# A helical minibinder on a ferroxidase from Neoptera

The starting design is an 88-residue helical minibinder that lays its first two helices across the strands and neighboring loops of its target, a ferroxidase from Neoptera.

Target sequence: MKYRLELLRDQLFVASLSRKLSICTGPLYVPAEGIEPVVFEKICSETLESLFEYFEELIDQSPQLKGADITFSDGVLTVALGSNYGTYVINRQTPNKQIWLSSPISGPKRYDLELKNGGYWVYKHDGVSLHNLLQNEISKIVDNVDFKSCAHSVV

Starting design: NIYRLYAANLIFIINSLQYYQRGGKEEIFEEREMMYEMMRSSGSPSQKKLLEKLFSLDPESEDLDEEIDKLIEEAEKEAQEYLDKAEQ

Predicted complex (target, then binder):
Amino acid sequence: MKYRLELLRDQLFVASLSRKLSICTGPLYVPAEGIEPVVFEKICSETLESLFEYFEELIDQSPQLKGADITFSDGVLTVALGSNYGTYVINRQTPNKQIWLSSPISGPKRYDLELKNGGYWVYKHDGVSLHNLLQNEISKIVDNVDFKSCAHSVV
Amino acid sequence: NIYRLYAANLIFIINSLQYYQRGGKEEIFEEREMMYEMMRSSGSPSQKKLLEKLFSLDPESEDLDEEIDKLIEEAEKEAQEYLDKAEQ
């Protein structure tokens, strides 16, 4: 507990002091290098739109998700699955060329774009794709989930 | 709709704090930077105030988990208020 709390406080303190974020901190997670902004925006938009449509379909077809709400605006996809399951937030982060996920189960993750095979989104710390994480977590709630049907899911 | 964006940012923070309390390790390190970036780019006044309260916490406090719970409750209430406004 103390080591984790001290790390959090130190990190929040740095964030508070560094409104510039032209940060001199060494372990910056560098955005995926060499990706053209237009390519990132195209693939990111296709990814989020496809996820939005698929979640709409899941909500429509799944009695477990009755009363769920989903919205997609300005690159932010919010999937409110109710008090029993929580709310996912999946959003575009253009400055970093990333998709950011906030999962009520597994917490926050930053996904980098891997351009191979038309593009897909990978979490660098464990190598698991965005769509595989969603597959694993959402399949515990809803039967017959297949995020592989979404754009830019996995090759 | 700006209210949905404000709510989404608060929910992002809520999920992150709850995950931290469940012992999330590596994700906490990235989480602090994400919270700062969300506040800077599109945050509401309540998000900035929430982060300032987090910065003022004493990491040696025996009441730290309880203080974080209060902040989560505050953020949840505000997020719901924004969601209600967005649905009008």

All structures and outcomes here are computed, and none has been checked by experiment.

On binder helix 1, A8, I11 and F12 cover a largely nonpolar patch around target V89, with F12 extending to target W100, L101 and S102. Binder N15 hydrogen-bonds to target S102 and the T87 backbone, while binder Y19 and R22 follow the target loop from P104 to G107. Binder helix 2 brings M34 and several glutamates to target W100, P108, K109 and R110. Each trial alters the working design, the best-ranked sequence so far.

## The charged face of helix 2 and the target loop

Trial 1 introduces E27K, E30V and E33L, and the variant ranks far worse. Binder E27 and E33 originally form salt bridges with target K109 and R110, and binder E30 hydrogen-bonds to target H125. The variant cannot be placed reliably, so its contacts are unknown. Removing these acids and adding a lysine plausibly suits the basic patch poorly, though no single substitution can be blamed.

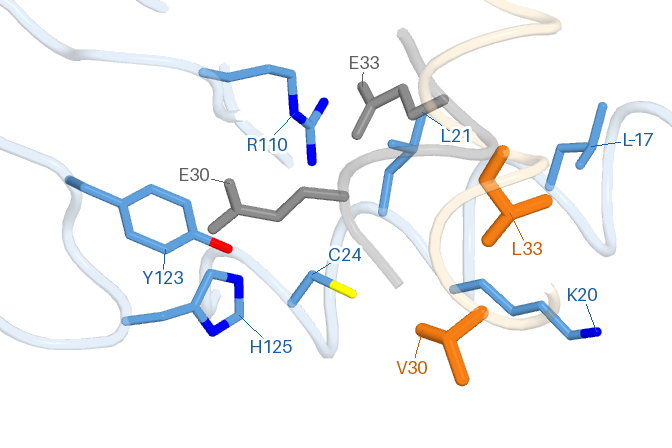
E33L and E30V near target R110, Y123 and H125, with old side chains in gray, new ones in orange and target residues in blue. In every panel, a dashed line is a polar contact in that particular model; a bond that most other predictions lack is treated as absent in the text.

With R22I and E60Y, trial 2 is expected to hurt binding greatly. Binder R22 donates hydrogen bonds to the backbone of target P104 and I105, which an isoleucine side chain cannot do, whereas binder E60 lies in a loop outside the interface. Losing the arginine is the likelier cause, but no dependable pose emerges to support that inference.

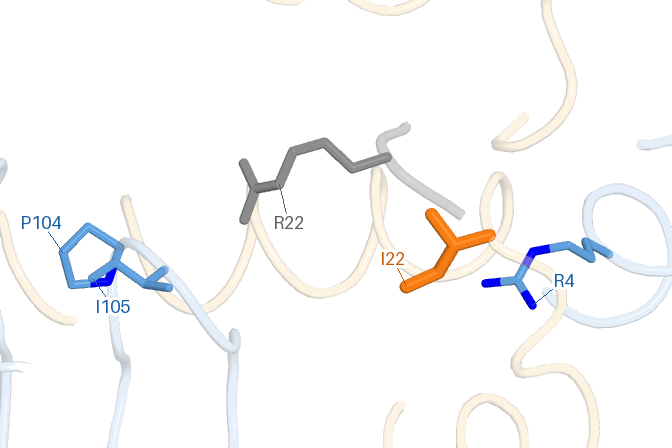
R22I beside target P104 and I105, with the variant overlaid on the earlier pose.

## The nonpolar patch and its margins

Trial 3 pairs F12L with E30Y and ranks worse. Where the binder's phenylalanine spans target V89, W100, L101 and S102, leucine reaches only S102, suggesting that it is too small for the site. Binder Y30 keeps the backbone hydrogen bond to target R110 but rests against target H125 without bonding to it. The binder also moves: its E31 gains contacts, including target Y123, while its R4 loses a salt bridge to target D69 and its S16 leaves target P108.

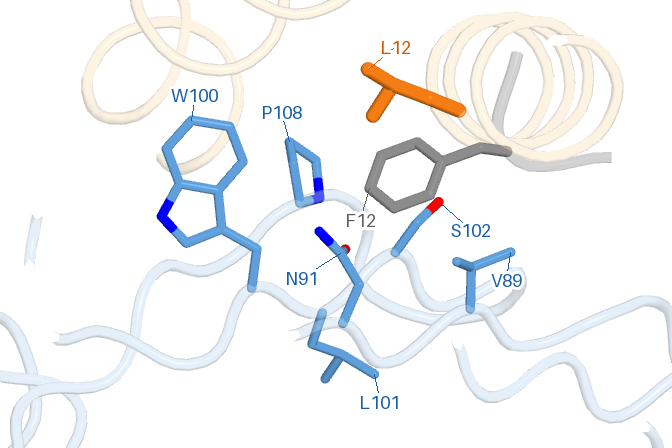
F12L among target V89, W100, L101 and S102.

R4G and I11W follow in trial 4, ranking far worse. In the working design, binder R4 meets target D69 and T71, and binder I11 fits against target T87 and V89. Tryptophan may be too bulky there, and glycine tends to destabilize a helix. The variant's placement is too uncertain to separate these explanations.

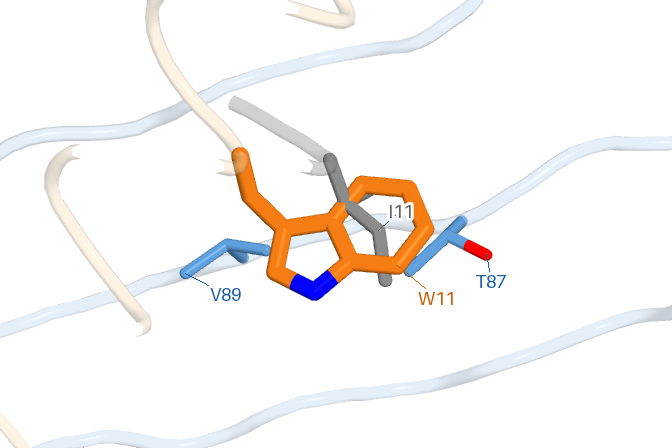
I11W next to target T87 and V89.

## Around target P108 and W100

Trial 5, G23L with E31A, is expected to hurt. Binder loop position 23 stays clear of the target with either residue, while alanine at binder position 31 gives up the glutamate's contact with target P108. In the adjusted pose, binder E30 loses its backbone bond to target R110, and binder R4 trades its salt bridge for a hydrogen bond to target T71. Either the shorter side chain or the loss of a flexible loop glycine could be responsible.

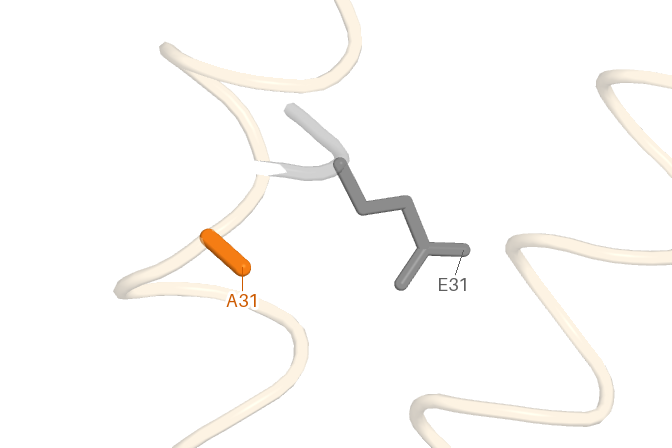
E31A, with the old binder overlaid on the new pose and no target residue near enough to draw.

In trial 6, Y20Q and M35R rank far worse. Neither original binder residue touches the target consistently, and the variant has no trustworthy pose, so contacts do not explain the result. The substitutions may disturb the packing of the binder's own helices.

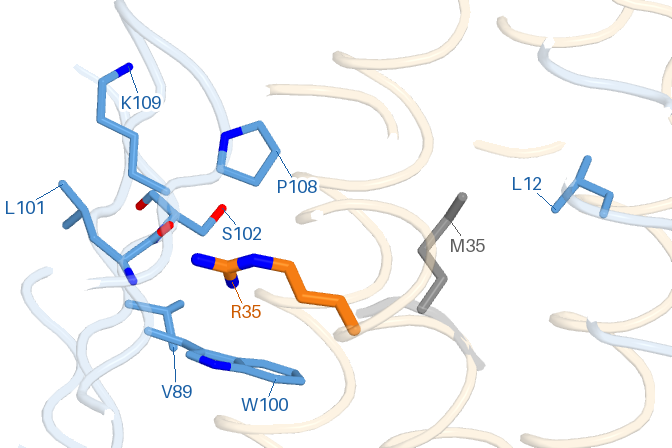
M35R near target W100, P108 and K109, with the variant overlaid on the earlier pose.

Trial 7 combines L5Y, F12Y and S56R, and it ranks worse. Binder L5 normally lies against target V76, while binder S56 is away from the interface. Tyrosine keeps the ring at binder position 12 but adds a hydroxyl, which could be costly to bury without a partner. This remains conjecture, since the variant's position on the target is unresolved.

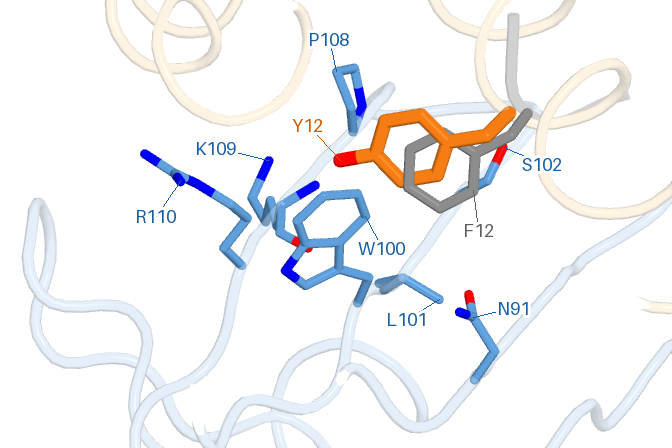
F12Y among target N91, W100, S102 and P108.

For E30Y and E37R in trial 8, the expected harm is large. Binder E30 starts out bonded to target R110 and H125, and binder E37 lies against target W100. No reliable complex is modeled. As in trial 1, helix 2 becomes more positive, which may disfavor its approach to target K109 and R110.

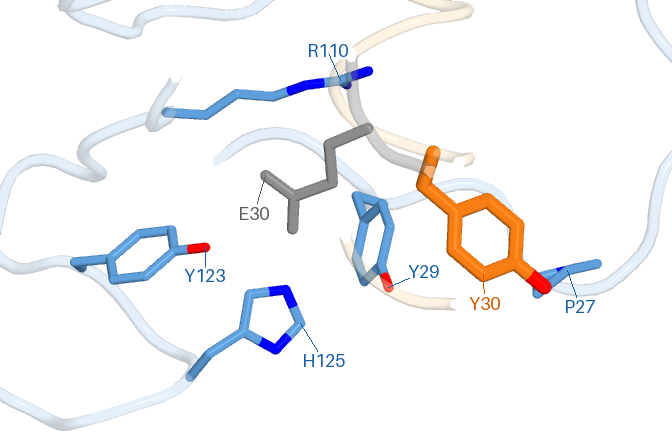
E30Y near target R110, Y123 and H125, with the variant overlaid on the earlier pose.

Trial 9 joins F12L to R32L and ranks far worse. The binder gives up the ring that covers target V89 and W100, along with the arginine that meets target Q11, and the new contacts cannot be established. Every replacement of F12 has accompanied a decline, which suggests a preference for phenylalanine, although none is tested alone. The starting sequence remains the working design.

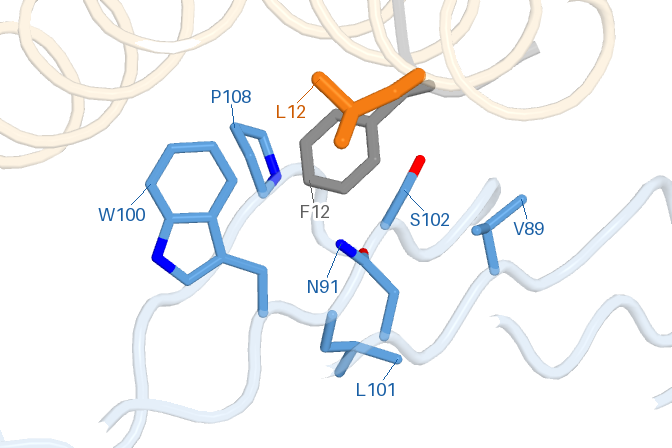
F12L beside target V89, W100 and S102.

## Helix 1 and the seating of helix 2

Trial 10 makes R4K and S16A, which together are expected to help. Binder K4 keeps neither the arginine's salt bridge to target D69 nor its firm contact with target T71, and binder A16 no longer reaches target P108. The binder settles differently, with its R22 against target I105, its I28 against target P108 and its E31 hydrogen-bonded to target Y123. Meanwhile, binder E30 loses its bond to target H125, and binder E33 its salt bridge to target R110.

The benefit may come from this reseating or from alanine's preference for helices. Evidently the lost salt bridges are dispensable in the model. Both substitutions enter the working design.

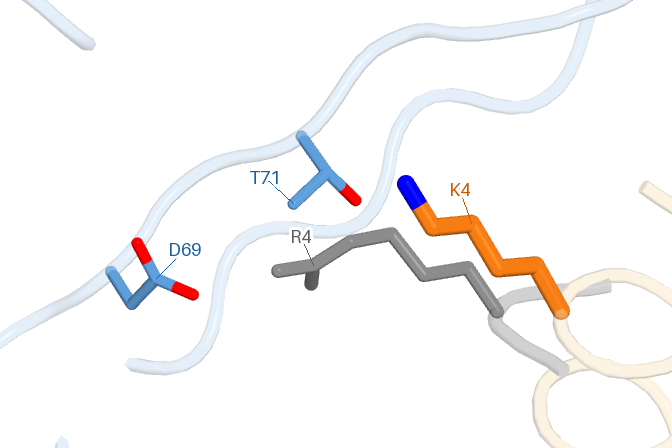
R4K beside target D69 and T71.

A8V, I28Y and E31G make up trial 11, which ranks far worse. Binder V8 meets target V89 more fully than alanine does, but the binder adopts a different pose and its Y28 loses target P108. Binder G31 only grazes that proline, giving up the glutamate's salt bridge to target R110 and hydrogen bond to target Y123. These losses, perhaps with a less stable helix, appear to outweigh any gain from valine.

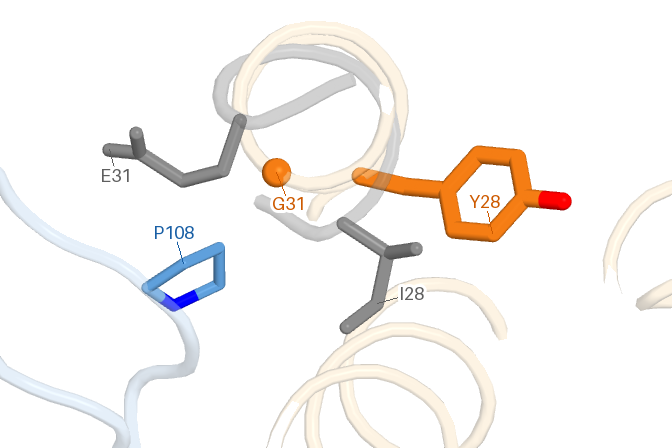
E31G and I28Y near target P108, with the old binder overlaid on the new pose.

## The amino terminus and the target strands

Trial 12 brings N1S, Y6M and E52D, and the result ranks better. Binder N1 only brushes target D74, and serine brushes both S73 and D74. Binder positions 6 and 52 have no lasting target contact before or after, and binder M35 loses a contact with target P108. The contacts offer no clear reason for the improvement. All three substitutions are carried forward.

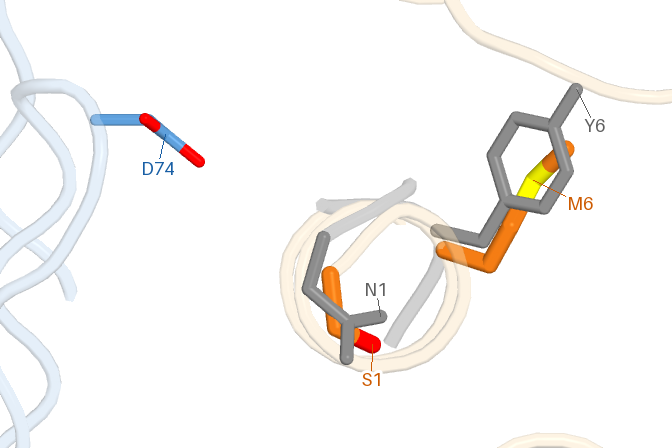
N1S and Y6M, with target D74 nearby.

The pair in trial 13, K4L and L5I, is expected to help. Binder L4 lightly touches target T71 and S73, where lysine skims only T71, and binder I5 stays as marginal to target V76 as leucine. The clearer gains lie nearby: the backbone of binder S1 hydrogen-bonds to target D74, and binder A8 closes against target V89. The pair may let this end of the helix sit more snugly, and both join the working design.

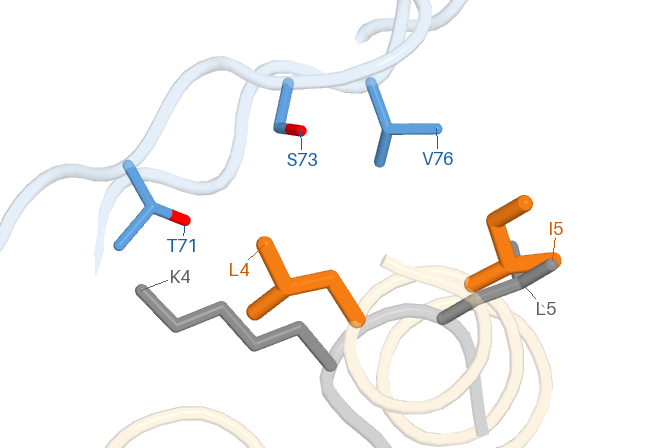
K4L and L5I facing target T71, S73 and V76.

## Behind and within the binding face

Trial 14 substitutes N9A and S56A and ranks far worse. Neither binder position holds a target contact in either form, yet the binder moves. Its A16, I28 and M35 gain target P108, G107 and W100, respectively, while its A8, N15 and M34 lose target V89, S103 and P108. The effect is presumably indirect, perhaps through the binder's own shape.

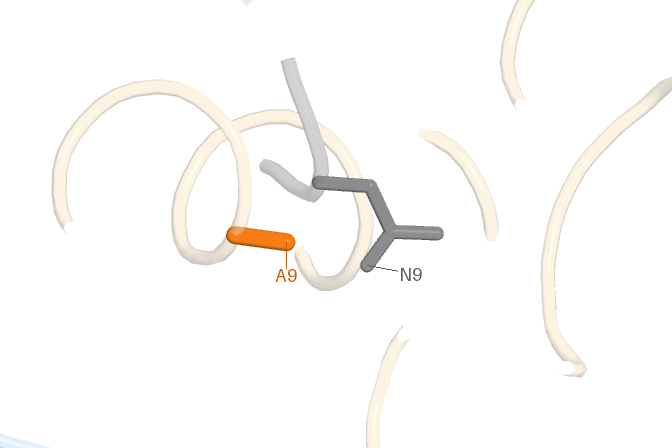
N9A, with the old binder overlaid on the new pose and no target residue within drawing range.

In trial 15, E31S and M38F are expected to hurt considerably. Binder S31 retains target P108 but cannot reproduce the glutamate's links to target R110 and Y123. Binder F38 keeps the methionine's contact with target W100 and adds N91, and binder N15 gains a bond to the target S102 backbone. Lost polar pairing is a plausible cause, consistent with the other variants that shorten E31, though an effect of the larger ring cannot be excluded.

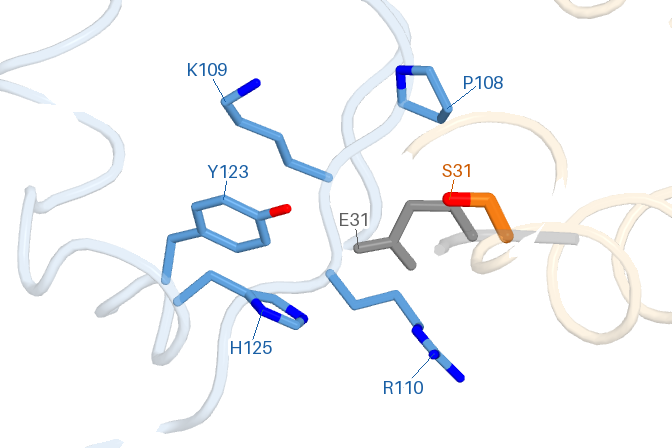
E31S near target P108, R110 and Y123.

## What the target favors

The best design overall comes from trial 13. It carries N1S, R4L, L5I, Y6M, S16A and E52D, ranks far better than the start, and has a confidently predicted interface.

Final design: SIYLIMAANLIFIINALQYYQRGGKEEIFEEREMMYEMMRSSGSPSQKKLLDKLFSLDPESEDLDEEIDKLIEEAEKEAQEYLDKAEQ

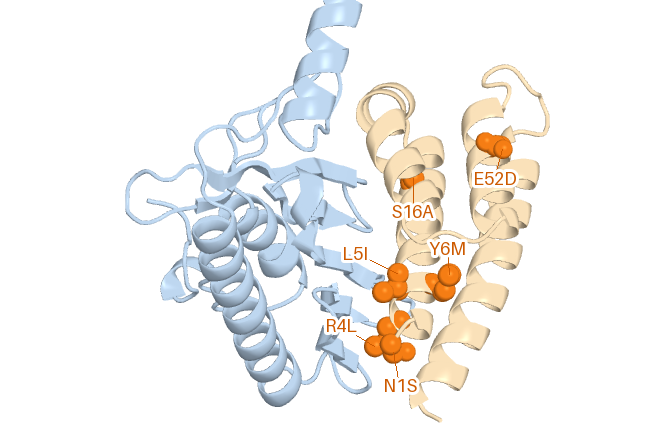
The final complex, with the target in pale blue, the binder in pale orange and side chains that differ from the start as orange spheres.

The predictions favor a nonpolar center, with binder A8, I11 and F12 over target V89, and binder M34 and M38 against target W100. Along the target loop, they retain binder N15 for hydrogen bonding, Y19 for its broad ring, R22 for reaching backbone carbonyls and I28 for covering target P108. Binder position 31 appears to need a long acidic side chain that engages both target R110 and Y123, and binder E37 lies against target W100 while bonding to N96. At the amino terminus, the binder's S1 backbone bonds to target S73 and D74, and leucine serves at position 4 without any salt bridge.

Because every substitution is tested in company, the cautions are inferences. The predictions disfavor replacing binder F12 or R22, shortening E31, putting a bulky ring at 11 or 28, making helix 2 more positive, and placing glycine in the contact helices. Binder positions with no target contact, such as 9, 20 and 56, should not be assumed free to change.